The starting design is an antibody Fv modelled against a Hedgehog/Intein (Hint) domain-containing protein from Alphaproteobacteria. Its heavy chain lies against helices, while its light chain mostly meets loops.

Target: MINSKTAIELQGIAALGGSLEVDGSRYTALELQGIAALLWPNAYLKVHNSASKTAMEMQDIASIKPGQVVFA

Starting design: VH: QVQLVQSGAEVKKPGSSVKVSCKASGYTFSDDSIHWVRQAPGQGLEWMGEIIPIFDLADYNQRFKGRVTITADESTSTAYMELSSLRSEDTAVYYCARVNFTTPTGFEIWGQGTLVTVSS VL: DIVMTQTPLSLSVTPGQPASISCRSSQSVLSPGGTNSLHWYLQKPGQSPQLLIYEASRRASGVPDRFSGSGSGTDFTLKISRVEAEDVGVYYCMQLFIRPLTFGQGTKLEIK

A model of the two together, with the target as the first chain:
């Protein structure tokens, strides 16, 4: 679980084809949407500590790349 | 009316560089990924790389590592591909193409292509 | 790299007859969300490629319904139910699943 990188650094990892497991309490919903938007079709974003997000925020993040975002 | 308009054909000598432009017309960059694809005469399509202008993030096919640079100017909605150390086998039509990176449905919009001829 | 293999490489068809083109990928291009990142393009003589089919089976805007795509994972097919003169050109499949992006070799469709 990654918790020491900036959202911009995670965006770069996603844009280069990386899958990510992140501490959701460390990032805003908008930052997580930006990361999800850059995921390649073979990649996923797993958001840990998802209680830090509202149901609406989780829906917004998940809609970016359907089936490629996991909440835990 | 949404188009990608590329710069004109070029004739270059071996060892030189070429920079091809790709300007969005009828829209401005937003959730775009701009890709570059080339086609040698009588040959198929070869992916060169991409840029995501709003994040200023580029990535390249390793086949071209060190010779290709892809950049964008978000203020003019223009992407650029520069290929250095040109060889005769770099003679090709160079295309730019757009994908919406949030809903990638393939290359929806292609530029008209730019012929680059490398000859001595 | 994912290798995309098209068959046949050349196809000569009488107008009004069906045509079928196969594309096989060396690895699955099926995303976790159940979408195949496999796209088909037509390059008419002297033109840029144009998108025909995206996500294996969805027609791009303005593409006639005589074009259809099918398949999943590694095996894909483009079908033209009745070939017309304007369908001449080279057909390419492409995967947008993992870098580097790769195309099939192309299938040249001619009218006989």
């Amino acid at each position: 679980m990654i918790n020491s990188k900036t959202a911009i650094e995670l965006q770069g990892i996603a844009a280069l084809g990386g899958s990510l497991e992140v501490d959701g309490s460390r990032y805003t919903a908008l930052e997580l949407q930006g990361i999800a938007a850059l995921l390649w079709p073979n990649a996923y974003l797993k958001v840990h500590n998802s209680a830090s997000k509202t149901a609406m925020e989780m829906q917004d993040i998940a809609s970016i790349k359907p089936g490629q975002v996991v909440f835990a | 009316q949404v188009q990608l308009v590329q710069s004109g054909a070029e004739v270059k000598k071996p060892g030189s560089s070429v920079k091809v432009s790709c300007k969005a017309s009828g829209y401005t960059f937003s959730d775009d990924s701009i890709h570059w694809v080339r086609q040698a005469p009588g040959q198929g399509l070869e992916w060169m790389g991409e840029i995501i202008p709003i994040f200023d993030l580029a990535d390249y096919n390793q086949r071209f590592k060190g010779r290709v640079t892809i950049t964008a100017d978000e203020s003019t909605s223009t992407a650029y591909m520069e290929l250095s150390s040109l060889r005769s086998e770099d003679t090709a039509v160079y295309y730019c193409a757009r994908v919406n990176f949030t809903t990638p449905t393939g290359f929806e919009i292609w530029g008209q292509g730019t012929l680059v001829t490398v000859s001595s | 790299d994912i290798v995309m293999t098209q068959t046949p490489l050349s196809l000569s068809v009488t107008p009004g007859q069906p045509a079928s083109i196969s594309c096989r990928s060396s690895q699955s291009v099926l995303s976790p969300g159940g979408t195949n990142s496999l796209h088909w393009y037509l390059q008419k003589p002297g033109q840029s490629p144009q998108l025909l089919i995206y996500e294996a089976s969805r027609r791009a805007s303005g593409v006639p319904d005589r074009f259809s795509g099918s398949g999943s994972g590694t095996d894909f097919t483009l079908k033209i139910s009745r070939v017309e003169a304007e369908d001449v050109g080279v057909y390419y499949c492409m995967q947008l699943f993992i870098r580097p992006l790769t195309f099939g070799q192309g299938t040249k469709l001619e009218i006989k």

H: and L: mark the binder's heavy and light chains, each numbered sequentially, and unprefixed residues belong to the target. CDR-H2 covers Q11, G12 and A15 and shares L38 with CDR-H3. CDR-L1 meets P41 and Q68, and CDR-L3 reaches A15, L16 and the W40–N42 stretch.

All structures and effects on binding come from computation, not measurement. Each round makes one mutation in the template, the best design so far.

## Round 1: H:L57→T

H:L57 rests against G12 in a target helix; can a smaller, polar threonine do its job? The variant ranks worse. It cannot be placed reliably, though leucine's reach may matter opposite a glycine, which has no side chain to meet it.

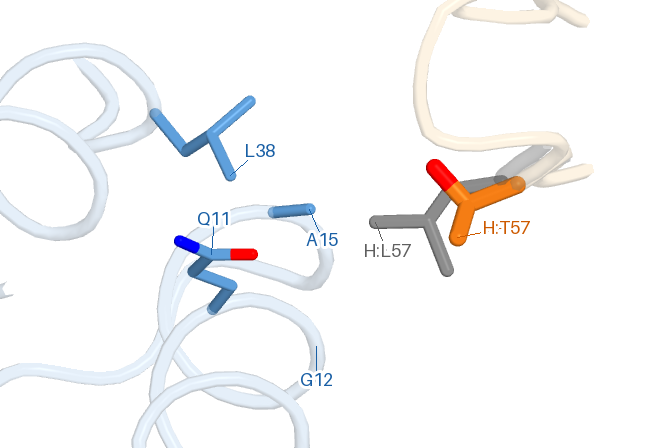
H:L57→T laid onto the template's pose, with the old side chain gray, the new one orange, and target Q11, G12, A15 and L38 blue. Only one of the repeated predictions is pictured each time, with dashes for its possible hydrogen bonds; the discussion ignores those that don't recur across predictions.

## Round 2: L:R99→K

L:R99 hydrogen-bonds to the A15 backbone and touches L16 and W40. What happens with lysine? The mutation is computed to be favorable and enters the template. Lysine keeps W40 and bonds to the L16 backbone instead, while L:S37 loses contact with P41. Its compact charged tip may fit this backbone more easily.

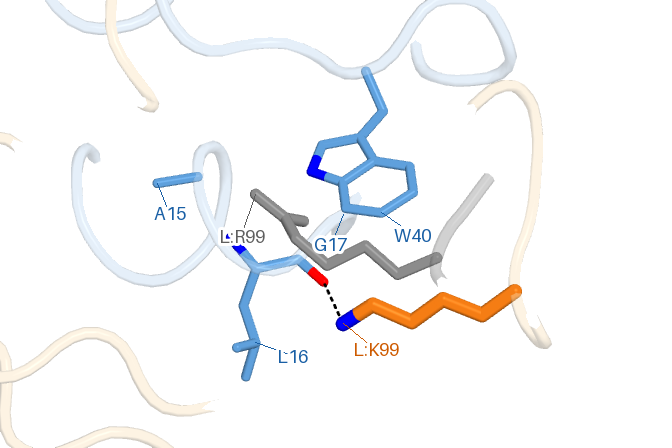
L:R99→K beside A15, L16, G17 and W40.

## Round 3: H:D59→I

H:D59, in CDR-H2, touches L16. Would hydrophobic isoleucine be a better neighbor for that leucine? It comes out far behind in the prediction. No dependable pose shows why, but aspartate's charge or shape may support the surrounding binder residues.

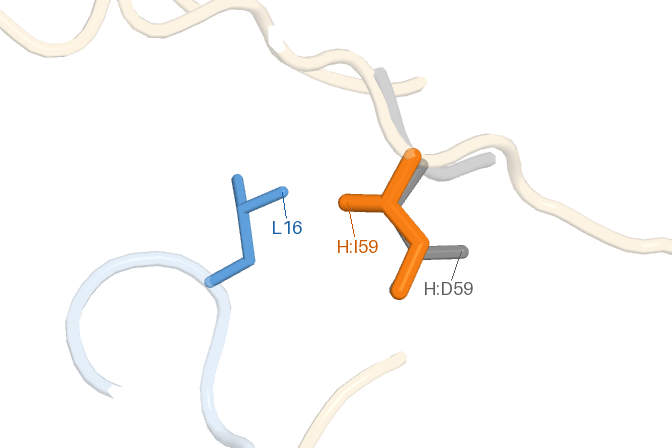
H:D59→I next to L16.

## Round 4: L:S31→Y

L:S31 sits against P41. Since aromatic rings often stack on proline, how does tyrosine fare? It ranks far worse. The binding arrangement becomes uncertain, possibly because the ring needs more room than this spot offers.

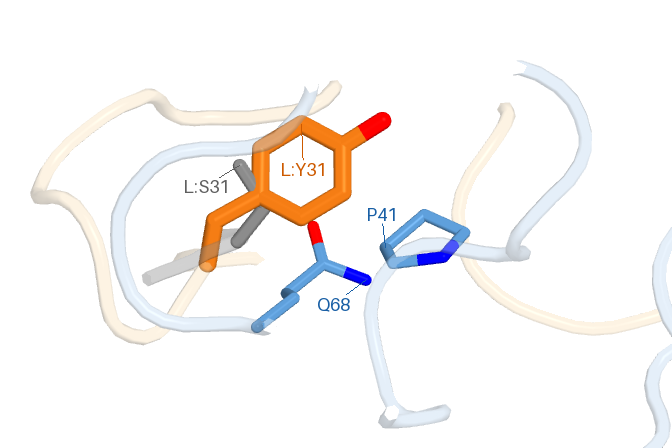
L:S31→Y with P41 and Q68.

## Round 5: L:I98→T

L:I98 contacts the polar N42; does threonine's hydroxyl make a difference? The ranking is essentially unchanged, so isoleucine stays. Threonine hydrogen-bonds to N42, but that may only repay the cost of taking both groups away from water.

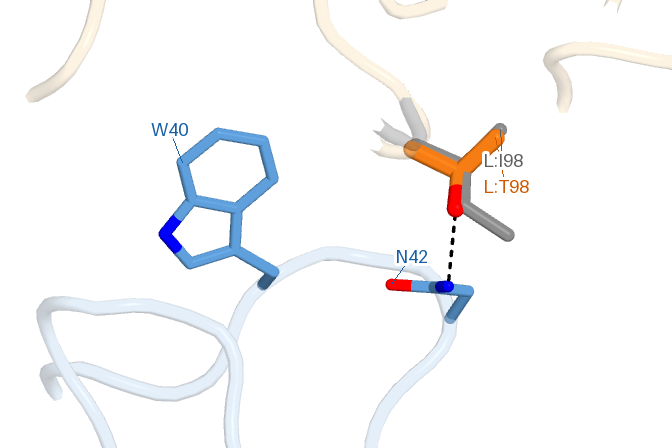
L:I98→T near W40 and N42.

## Round 6: H:T102→I

H:T102, in CDR-H3, leans on L38. What does the more hydrophobic isoleucine bring? The prediction is about level, and threonine remains. Isoleucine only grazes A37 and L38, so its extra nonpolar surface probably goes unused.

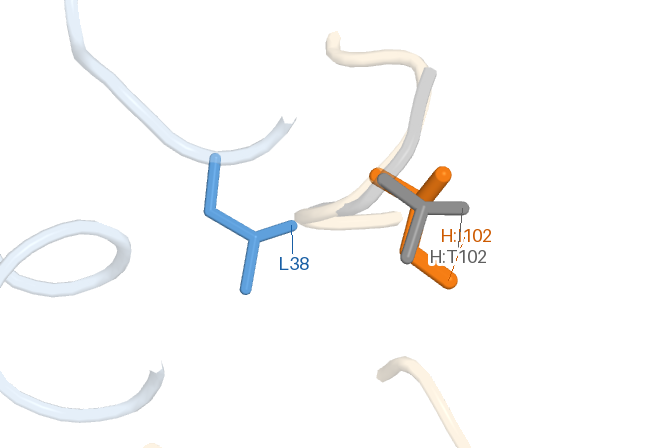
H:T102→I beside L38.

## Round 7: H:P104→L

H:P104, also in CDR-H3, makes no lasting contact with the target. Does leucine change anything? It is expected to enhance affinity and is carried forward. Leucine reaches W40, and covering more of that broad aromatic side chain is the likely benefit.

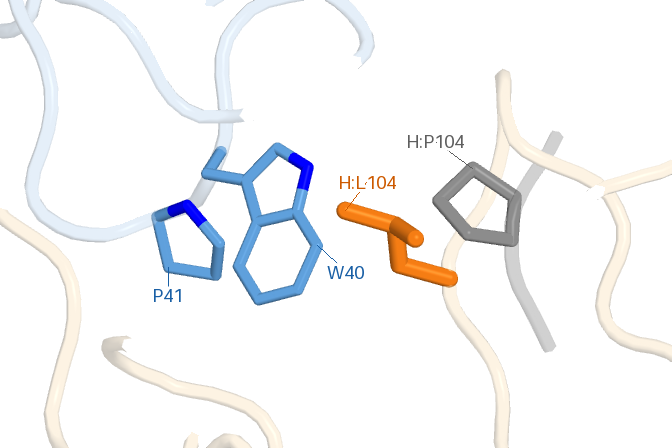
H:P104→L with W40 and P41.

## Round 8: H:F101→R

The ring of H:F101 lies against L38 in a target helix. How does arginine compare? It is computed to be unfavorable. Arginine still touches L38, H:F55 gains I8, and H:T102 gains A37 and a backbone hydrogen bond to K65. The cost of placing a charge beside leucine may outweigh those additions.

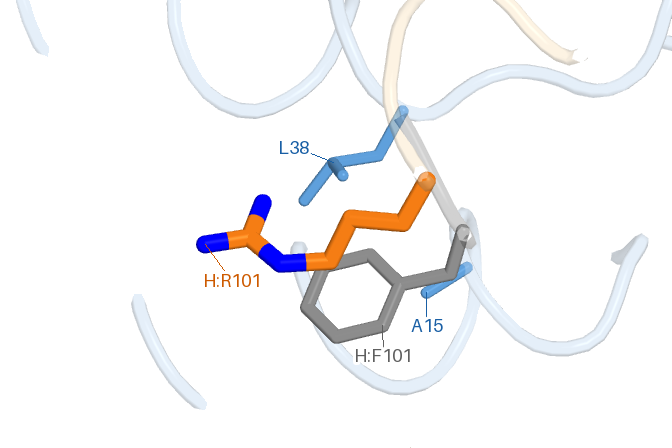
H:F101→R near A15 and L38.

## Round 9: L:K99→F

L:K99 bonds to the L16 backbone and lies along W40. Could phenylalanine serve as an aromatic partner for the tryptophan? The variant falls far behind in the prediction. Its pose is unresolved, but phenylalanine's side chain cannot donate the hydrogen bond that both lysine and arginine make, a plausible cause.

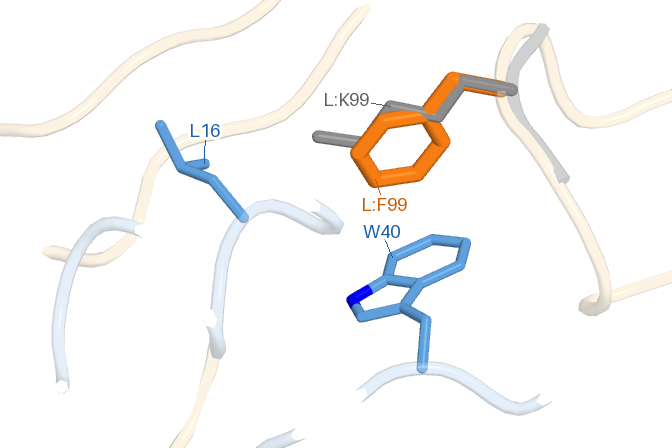
L:K99→F laid onto the template's pose, with L16 and W40.

## Round 10: L:L96→W

L:L96 also touches W40; what follows from enlarging it to tryptophan? The mutation is expected to reduce affinity. The new ring still meets W40, so the contacts do not explain the loss, though its bulk may fit less comfortably.

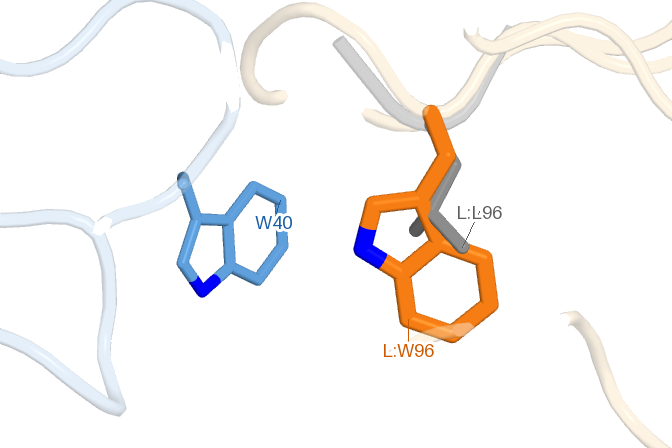
L:L96→W against W40.

## Round 11: L:S31→R

Can a long, flexible arginine replace L:S31 at P41? It is computed to be strongly unfavorable. Arginine keeps the P41 contact but brings its positive charge close to K65. Repulsion may contribute, although tyrosine's result suggests that size is a shared problem.

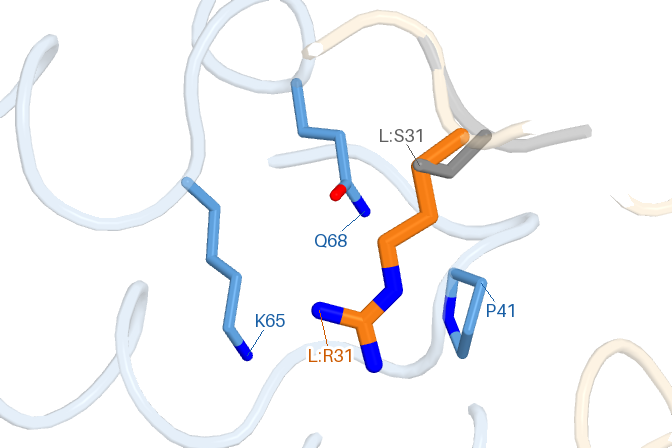
L:S31→R with P41, K65 and Q68.

## Round 12: H:E50→A

H:E50, in CDR-H2, contacts L16. What if it is trimmed to alanine? The design ranks worse. Alanine scarcely reaches L16, H:F55 trades A15 for I8, H:L57 picks up I13, and L:G33 loses its backbone hydrogen bond with P66. Glutamate may help seat the wider interface.

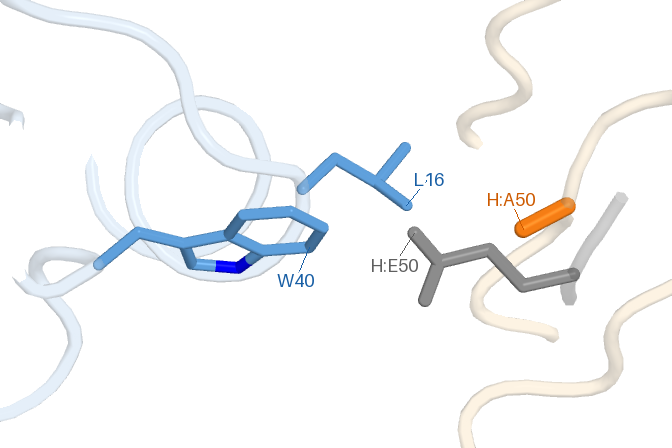
H:E50→A near L16 and W40.

## Round 13: H:F101→I

H:F101 presents a flat ring to L38; how does a branched aliphatic side chain do there? Isoleucine comes out ahead in the prediction and joins the template. It keeps L38, while H:F55 gains I8 and H:T102 gains A37 and the backbone bond to K65. Arginine brings the same additions, so the difference probably lies in isoleucine's compact, uncharged fit.

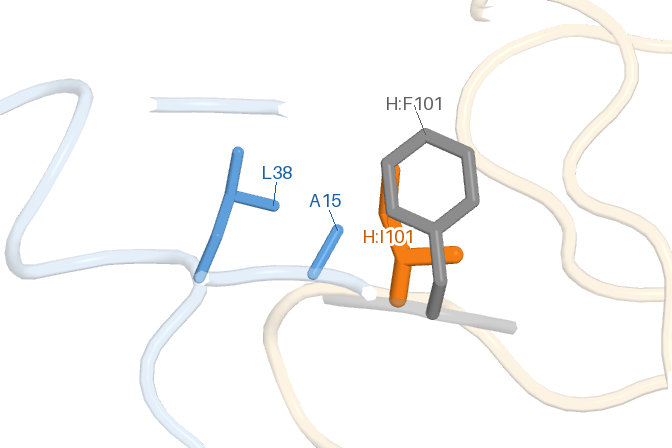
H:F101→I beside A15 and L38.

## Round 14: L:P32→K

L:P32 touches G67 and Q68 in a target loop. Does exchanging rigid proline for lysine matter? The two rank about equally, and proline is kept. Lysine retains only G67, suggesting that the Q68 contact is dispensable or its loss is offset.

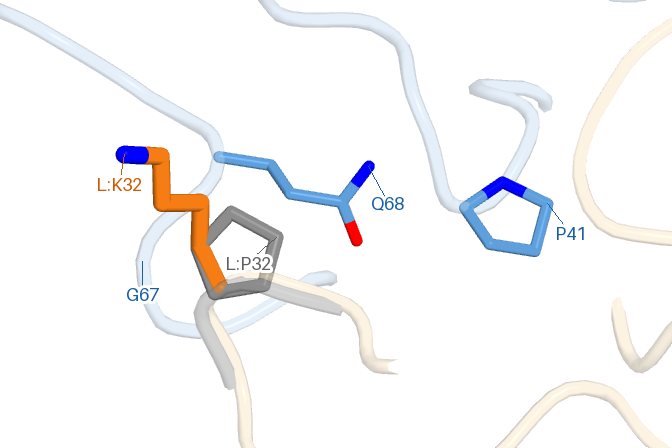
L:P32→K with P41, G67 and Q68.

## Round 15: L:F97→Y

L:F97 spans P41 and N42. What does adding a hydroxyl do? The mutation is computed to be roughly neutral, leaving the template as it is. Tyrosine keeps both contacts, so the shared ring appears to do the work.

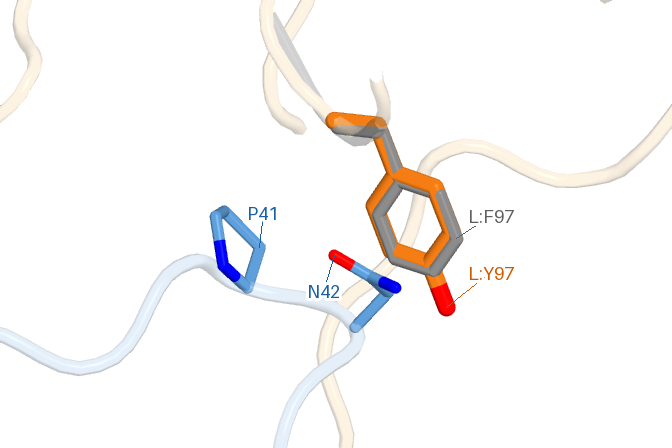
L:F97→Y against P41 and N42.

## Round 16: L:F97→N

Could a small, polar asparagine replace that same ring at P41 and N42? It ranks worse. Asparagine touches N42 and forms a backbone hydrogen bond with it, but lets go of P41. L:P32 also loses G67 and Q68, and L:G33 its bond with P66, suggesting that the ring helps hold CDR-L1 against the target.

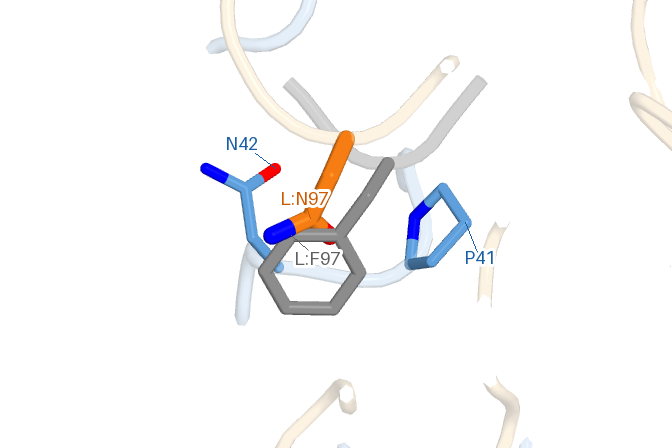
L:F97→N with P41 and N42.

## The final design

The best design carries L:R99→K, H:P104→L and H:F101→I. It ranks far better than the start, and its interface is predicted with moderate confidence.

Final design: VH: QVQLVQSGAEVKKPGSSVKVSCKASGYTFSDDSIHWVRQAPGQGLEWMGEIIPIFDLADYNQRFKGRVTITADESTSTAYMELSSLRSEDTAVYYCARVNITTLTGFEIWGQGTLVTVSS VL: DIVMTQTPLSLSVTPGQPASISCRSSQSVLSPGGTNSLHWYLQKPGQSPQLLIYEASRRASGVPDRFSGSGSGTDFTLKISRVEAEDVGVYYCMQLFIKPLTFGQGTKLEIK

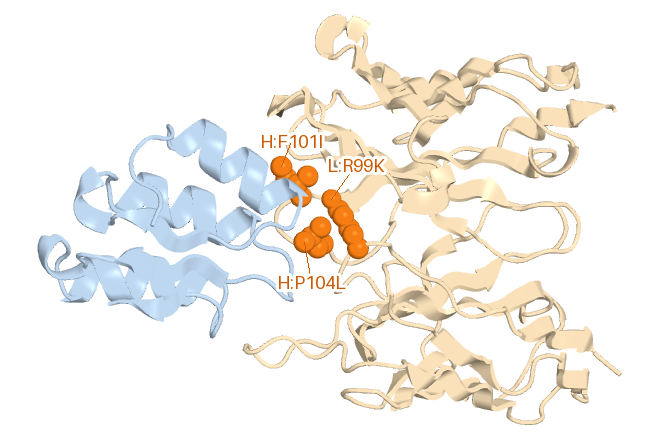
The final complex, with the target pale blue, the binder pale orange, and side chains that differ from the start as orange spheres.

## What the predictions favor

On the target's helices, the predictions favor hydrophobic cover. H:I52, H:F55 and H:L57 shield the face around G12, A15 and L16, and at H:101 isoleucine suits L38 better than phenylalanine or arginine. Yet the acidic H:E50 and H:D59 both outrank the nonpolar replacements tried beside L16.

In the loops, W40 is the hub, surrounded by leucines at H:104, L:96 and L:101. Position L:99 favors a side chain that also donates a hydrogen bond to the target backbone, with lysine ahead of arginine. P41 is best served by a small residue at L:31 and an aromatic ring at L:97, while L:32, L:98 and H:102 tolerate the alternatives tried.

The predictions argue against bulk at L:31 or L:96, arginine at L:31 or H:101, phenylalanine at L:99, and small polar replacements at H:57 or L:97.